# Substitutions in an antibody Fv against a Nocardia regulator

The target is a helix-turn-helix transcriptional regulator from Nocardia, possibly just one domain of it. The site is largely helical, with adjoining loops and strands, and mixes hydrophobic patches with charged side chains.

Target sequence: MAYRARLRSRTALRDVMSDRRIPVRVLARRAGCGKSIVGLLRSGARMTCTPAIAAKLAAGLDIPAETLFRIEE

Starting Fv: VH: EVQLVQSGAEVKKPGSSVKVSCKASGGIYRFDTDSWVRQAPGQGLEWMGVIIWVYGEADYAQKFQGRVTITADESTSTAYMELSSLRSEDTAVYYCARYEYGPRGSNGYYWGQGTLVTVSS VL: NFMLTQPHSVSESPGKTVTISCTRSSGKIGLSYVQWYQQRPGSAPTTVIYRYTKRQSGVPDRFSGSIDSSSNSASLTISGLKTEDEADYYCQSYDFISNQDVFGGGTKLTVL

A model of the two together, with the target as the first chain:
Amino acid sequence: MAYRARLRSRTALRDVMSDRRIPVRVLARRAGCGKSIVGLLRSGARMTCTPAIAAKLAAGLDIPAETLFRIEE
Amino acid sequence: EVQLVQSGAEVKKPGSSVKVSCKASGGIYRFDTDSWVRQAPGQGLEWMGVIIWVYGEADYAQKFQGRVTITADESTSTAYMELSSLRSEDTAVYYCARYEYGPRGSNGYYWGQGTLVTVSS
Amino acid sequence: NFMLTQPHSVSESPGKTVTISCTRSSGKIGLSYVQWYQQRPGSAPTTVIYRYTKRQSGVPDRFSGSIDSSSNSASLTISGLKTEDEADYYCQSYDFISNQDVFGGGTKLTVL
Repeated sequence: MAYRARLRSRTALRDVMSDRRIPVRVLARRAGCGKSIVGLLRSGARMTCTPAIAAKLAAGLDIPAETLFRIEE
Repeated sequence: EVQLVQSGAEVKKPGSSVKVSCKASGGIYRFDTDSWVRQAPGQGLEWMGVIIWVYGEADYAQKFQGRVTITADESTSTAYMELSSLRSEDTAVYYCARYEYGPRGSNGYYWGQGTLVTVSS
Repeated sequence: NFMLTQPHSVSESPGKTVTISCTRSSGKIGLSYVQWYQQRPGSAPTTVIYRYTKRQSGVPDRFSGSIDSSSNSASLTISGLKTEDEADYYCQSYDFISNQDVFGGGTKLTVL
């Protein structure tokens, strides 16, 4: 059984990235993941990622992961 | 900076409910969270749940699922925790704890003064 | 889901240095930030450290936090120990899989 991390809203990642003034390229580097997945999550075109990626994205934004994502099975 | 003031102590009978409030003096920012943590006499800290202000969504510890409700009133900067079907083992000090988001970076975690709830016949 | 294990008690003399450990039972310590809270007798907890190493505003710089991947633990270090540091200390981290906070059992620090 695989867990997924789902954004709590379509705009959640975008809003935090805007507040922190962190562009896609910088966040992708901090999280160690591709720019395309960050861009898709930022736009809300993709709502899910692995829990590991979710944790790294949240750390890169200086926010608790549970504030951006909810885990689902 | 942020000051969290909780409602006063309560004495409750088994089977009843209690609703504890937690008011922030400095207001809230959209990604702030309020967690509820309790501490029975002589025991450690036990997490009950959290609410994220911007979403109005609460997550609950599985142990309390079905008995706890956490809500928030943005207009008064006040979060509430209601625990129903009280039992003697629910006697504890109930704390709210706030993660302060801060638009330029996390400002850390702040705690209310605690609310003693005593459940006795 | 994981547990955080702390020693039940530690003691040390004023002026000395004490370290309180917080060991994560499964998954790597670096996956979720660790916070440290201080609770003096009869008082509410207060935050000492968040995000592994960041001091909460107003906390003296003699308090520091660290992590060690080889022992899979976080540590709170208090140098220049003062009698006022006598308190219970709790570590806490978020369990992203079960979507809940996990607290360590607490450590009673005695300053002799």

Every structure and outcome here comes from computation, with no affinity measured. Numbering runs sequentially along each chain. Antibody residues are labelled heavy or light, and each mutant is compared with the best design so far, the incumbent.

## Heavy G105S + light N99Q

Heavy Gly105 in CDR-H3 grazes target Arg20 and Asp62, while light Asn99 in CDR-L3 just reaches target Arg70. The predicted verdict is improved binding, and both substitutions are kept.

Heavy Ser105 remains peripheral, but light Gln99 lies against target Ile71 and hydrogen-bonds to its backbone. The longer amide's reach may help, though neither substitution is tested alone.

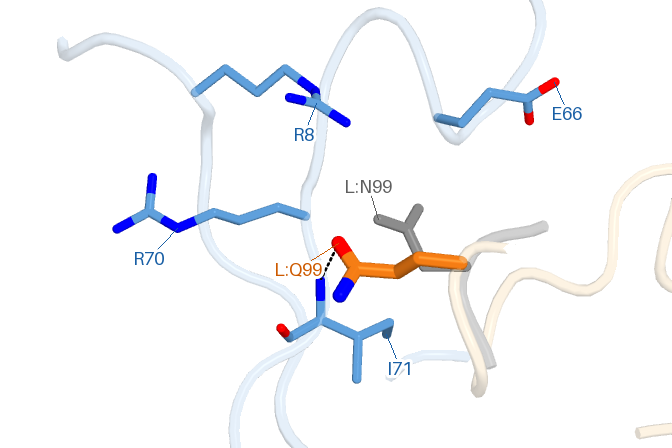
Light N99Q, old side chain gray and new orange, with target Arg8, Glu66, Arg70 and Ile71 in blue. Each close-up shows one of several predicted models, with close polar atoms joined by dashes; the discussion ignores those that don't recur across predictions.

## Heavy Y29N + light Y33F

Heavy Tyr29 in CDR-H1 has no persistent contact in the incumbent, and light Tyr33 in CDR-L1 rests on target Ala59. Predicted binding after these substitutions is sharply reduced, so the pair is dropped.

Heavy Asn29 finds no partner, and light Phe33 still meets Ala59. Neighbouring heavy Arg30, however, loses its hold on target Asp15 and Asp19, suggesting a disturbed CDR-H1.

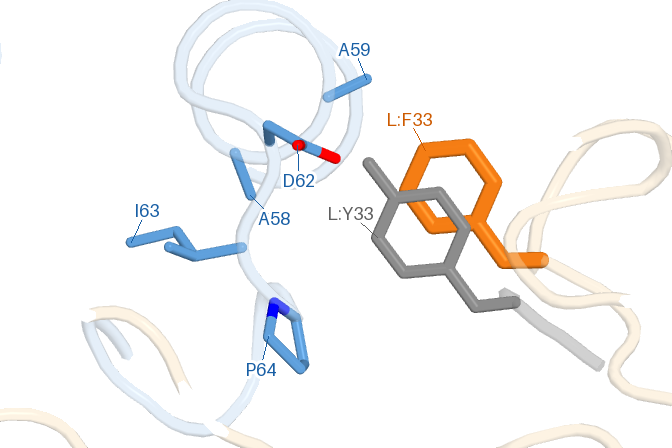
Light Y33F with target Ala58, Ala59, Asp62, Ile63 and Pro64.

## Light K54E

Light Lys54 in CDR-L2 makes no lasting contact with the target. For this mutant, the computed result is a loss of binding relative to the incumbent, which stays.

The glutamate is equally unengaged, and heavy Arg30 loses a hydrogen bond to the target Asp15 backbone. Local contacts do not explain the result, although longer-range repulsion from target Asp62 is conceivable.

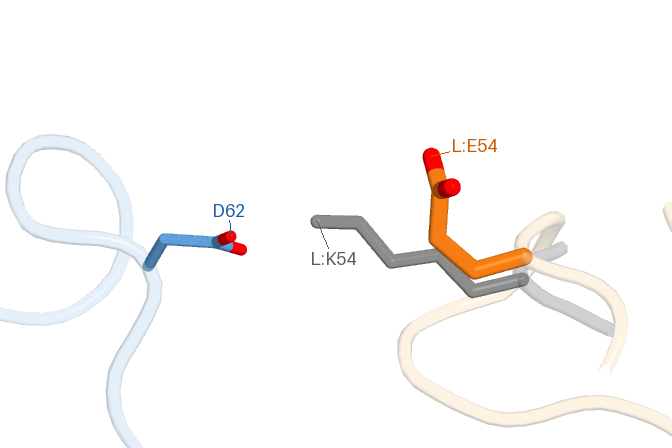
Light K54E with target Asp62.

## Light F96L

Light Phe96 in CDR-L3 nestles among target Ala5, Pro51, Ala54, Ala65, Glu66, Phe69 and Ile71. The modelled effect of leucine on binding is negative, and phenylalanine is retained.

Leucine reaches only Glu66 and Ile71. It is hydrophobic too, but apparently cannot fill this mostly nonpolar patch as the broad ring does.

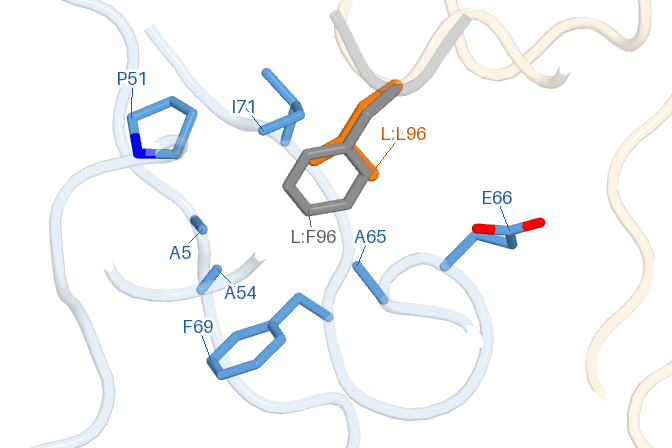
Light F96L with target Ala5, Pro51, Ala54, Ala65, Glu66, Phe69 and Ile71.

## Light Y33F

Light Tyr33, lying against target Ala59, now loses its hydroxyl with no other change. The mutant gains predicted affinity and becomes the incumbent.

Phenylalanine contacts target Asp62 and Ile63 as well as Ala59, perhaps because the ring settles closer without a polar tip. By inference, heavy Y29N is the damaging member of the earlier pair, alone or in combination.

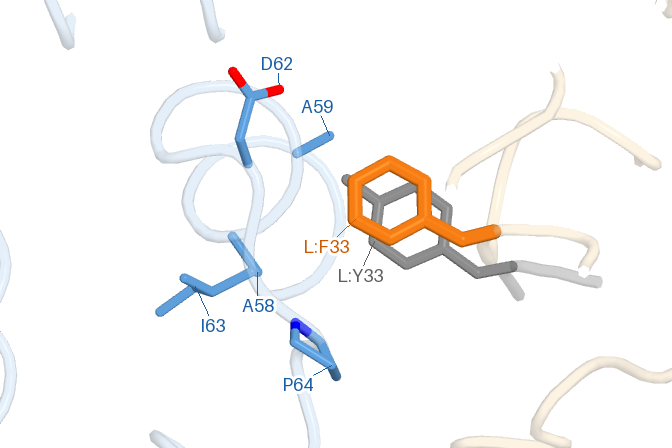
Light Y33F with target Ala58, Ala59, Asp62, Ile63 and Pro64.

## Heavy R30Q + heavy S105E

Heavy Arg30 in CDR-H1 forms salt bridges with target Asp15 and Asp19, while heavy Ser105 brushes target Arg20. Association is predicted to be disfavored relative to the incumbent, and neither substitution is kept.

Neither new side chain engages the target, and the heavy Tyr101 backbone loses its hydrogen bond to Arg20. Removing a positive charge from an acidic helix face is a likely cost, though the added glutamate may contribute.

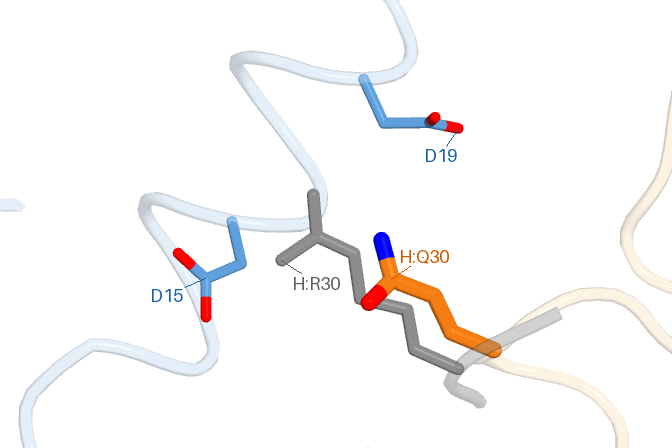
Heavy R30Q with target Asp15 and Asp19.

## Light D101Y

Light Asp101 in CDR-L3 has no stable partner, though in the starting model it lies near target Glu66. The computed verdict is improved binding, and tyrosine is carried forward.

Light Tyr101 leans on Glu66 and hydrogen-bonds to it, while heavy Tyr55 gains a hydrogen bond to target Ser9. The benefit could come from these contacts or from relieving repulsion between carboxylates.

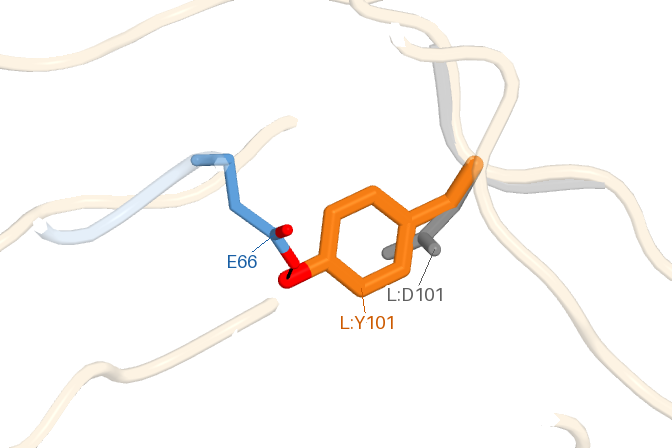
Light D101Y with target Glu66.

## Light Q99N + light Y101A

Light Gln99 hydrogen-bonds to the target Ile71 backbone, and light Tyr101 to target Glu66. Predicted binding after shortening both is essentially unchanged, so the incumbent stands.

Asparagine only skims target Arg8, Glu66 and Arg70, and alanine makes no lasting contact. Both hydrogen bonds therefore look dispensable, although new packing by light Phe33 and Phe96 may compensate.

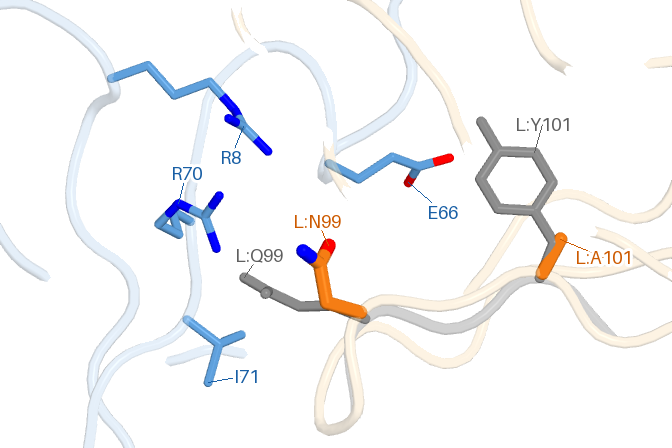
Light Q99N + light Y101A with target Arg8, Glu66, Arg70 and Ile71.

## Heavy Y101D

Heavy Tyr101 in CDR-H3 lies across target Val16, Asp19, Arg20 and Ile63, hydrogen-bonding to Asp19 and, through its own backbone, to Arg20. The modelled result is a large loss of binding, and tyrosine stays.

Aspartate forms a salt bridge with Arg20 but gives up the ring's packing and puts a negative charge beside Asp19. Nearby CDR-H3 hydrogen bonds also disappear. The new ion pair presumably cannot repay these costs.

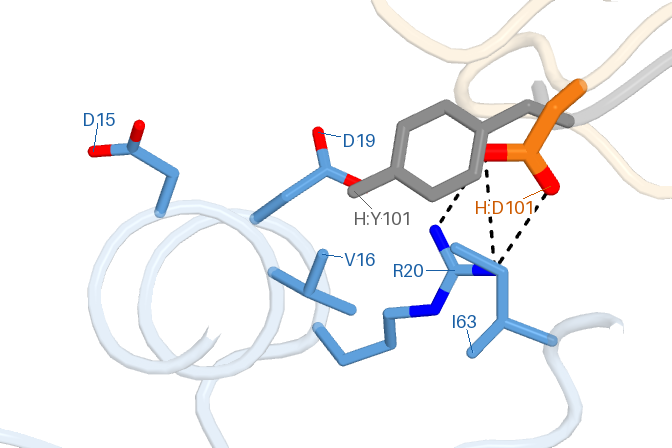
Heavy Y101D with target Asp15, Val16, Asp19, Arg20 and Ile63.

## Light Y101V

Light Tyr101 meets target Glu66 through packing and a hydrogen bond. The predicted effect of valine on binding is neutral, and the incumbent is retained.

Valine has no persistent target contact. Together with the alanine mutant, this suggests that light D101Y helps mainly by removing an acid near Glu66.

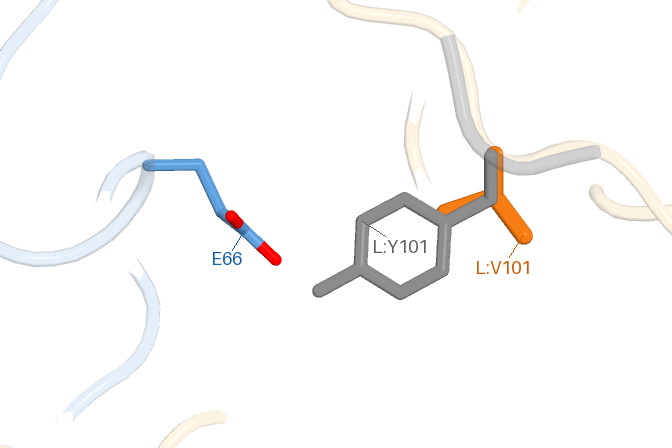
Light Y101V with target Glu66.

## Heavy R30P

Heavy Arg30 pairs with target Asp15 and Asp19. The proline mutant loses predicted affinity and is set aside.

The salt bridges vanish, as do hydrogen bonds elsewhere to target Ser9 and Arg20. Proline may strain the loop, but lost positive charge would also account for the glutamine mutant.

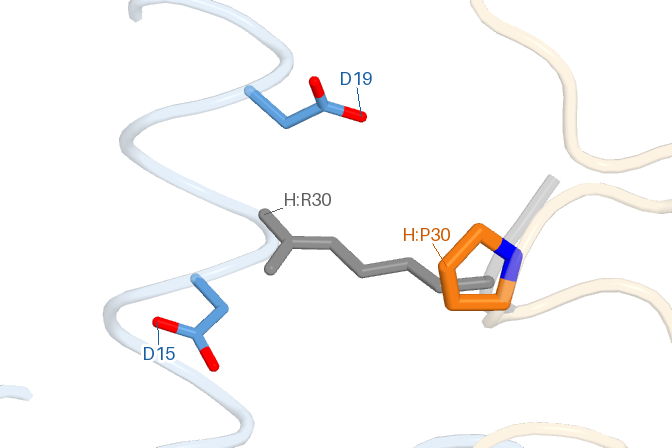
Heavy R30P with target Asp15 and Asp19.

## Heavy S105G + light L31M

Heavy Ser105 has glancing contact with target Arg20 and Asp62, as light Leu31 in CDR-L1 does with target Ala55. Modelled association is favored over the incumbent, and both substitutions are adopted.

The restored glycine grazes Arg20, while methionine brushes target Pro51, Ala52 and Ala55. Heavy Tyr29 now engages target Asp19, and heavy Tyr101 switches a hydrogen bond from Asp19 to Arg20. The interface may have resettled, but the faint local contacts explain little, and neither substitution can take sole credit.

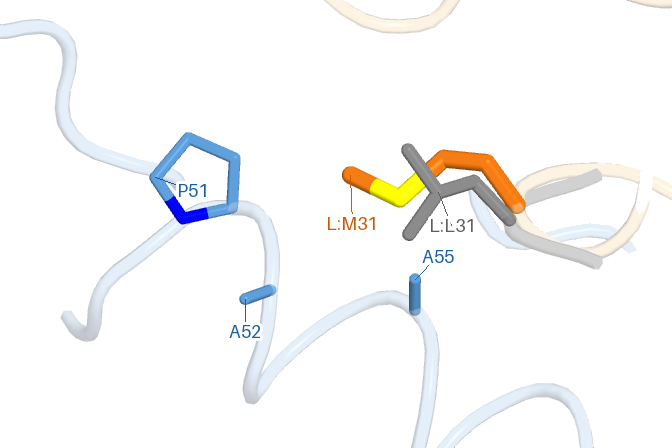
Light L31M with target Pro51, Ala52 and Ala55.

## Light Q99D

Light Gln99 rests on target Ile71 and hydrogen-bonds to its backbone. The predicted verdict for aspartate is worsened binding, so glutamine remains.

Aspartate loses both interactions. Since similarly short asparagine is tolerated alongside light Y101A, charge is the likelier problem, possibly because target Glu66 is nearby.

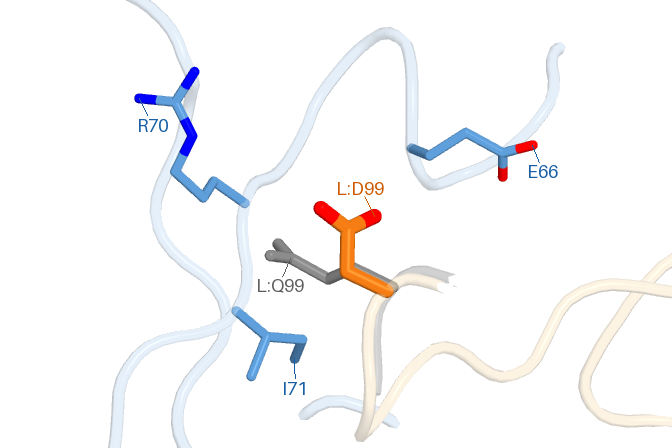
Light Q99D with target Glu66, Arg70 and Ile71.

## Light Q99W

Light Gln99, with the same hold on target Ile71, now becomes tryptophan. Computed binding after this substitution is reduced, and the incumbent stands.

The indole lies against target Arg70 and Ile71 without the backbone hydrogen bond. This position seems to accommodate a modest neutral amide better than a bulky ring.

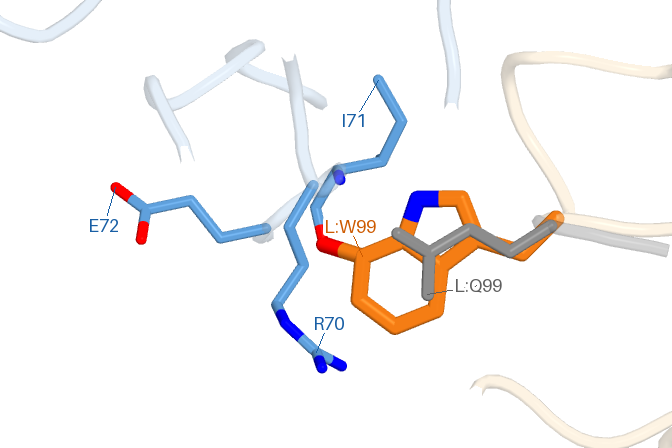
Light Q99W with target Arg70, Ile71 and Glu72.

## Light Y94S

Light Tyr94 in CDR-L3 sits against target Glu66. The predicted binding result is parity with the incumbent, and serine is not adopted.

Serine hydrogen-bonds to Glu66 instead, while contacts elsewhere are both gained and lost. These exchanges appear roughly to cancel.

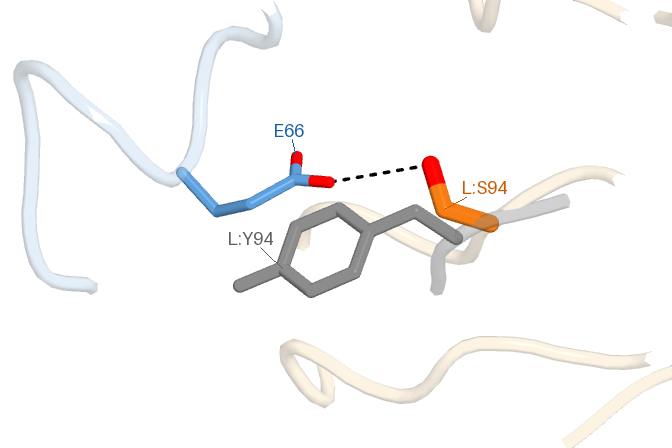
Light Y94S with target Glu66.

## The final design and what the target wants

The best design carries light L31M + Y33F + N99Q + D101Y, with the heavy chain back at its starting sequence. Its predicted binding is far better than that of the start, and its interface is modelled with confidence.

Final Fv: VH: EVQLVQSGAEVKKPGSSVKVSCKASGGIYRFDTDSWVRQAPGQGLEWMGVIIWVYGEADYAQKFQGRVTITADESTSTAYMELSSLRSEDTAVYYCARYEYGPRGSNGYYWGQGTLVTVSS VL: NFMLTQPHSVSESPGKTVTISCTRSSGKIGMSFVQWYQQRPGSAPTTVIYRYTKRQSGVPDRFSGSIDSSSNSASLTISGLKTEDEADYYCQSYDFISQQYVFGGGTKLTVL

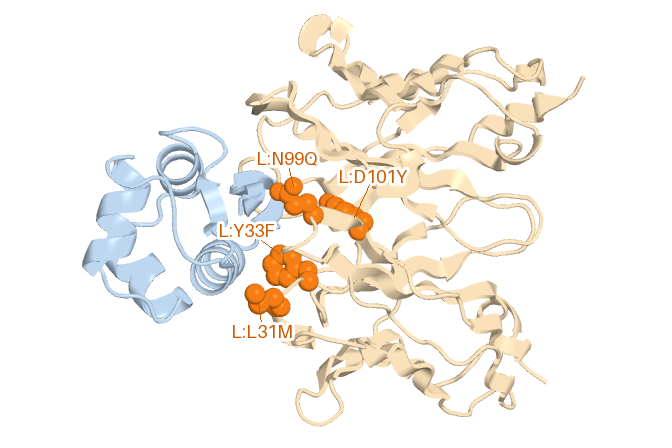
The final complex, target pale blue and binder pale orange, with side chains that differ from the start as orange spheres.

The predictions favor aromatic rings on the hydrophobic patches: heavy Tyr101 over target Val16 and Ile63, light Phe96 among target Pro51, Phe69 and Ile71, and light Phe33 against target Ala59. They also favor positive heavy Arg30 facing target Asp15 and Asp19, and probably tyrosine at heavy 29. Salt bridges from heavy Glu57 and Asp59 to target Arg8, and from light Arg51 to target Asp62, appear in both starting and final models but are untested.

Around target Glu66 there is more freedom. Light 101 accepts tyrosine or valine, light 94 tyrosine or serine, and light 99 is best served by a neutral amide. The models argue against acids at light 54, 99 and 101 or heavy 101, against tryptophan at light 99, and against trading the ring at light 96 for leucine.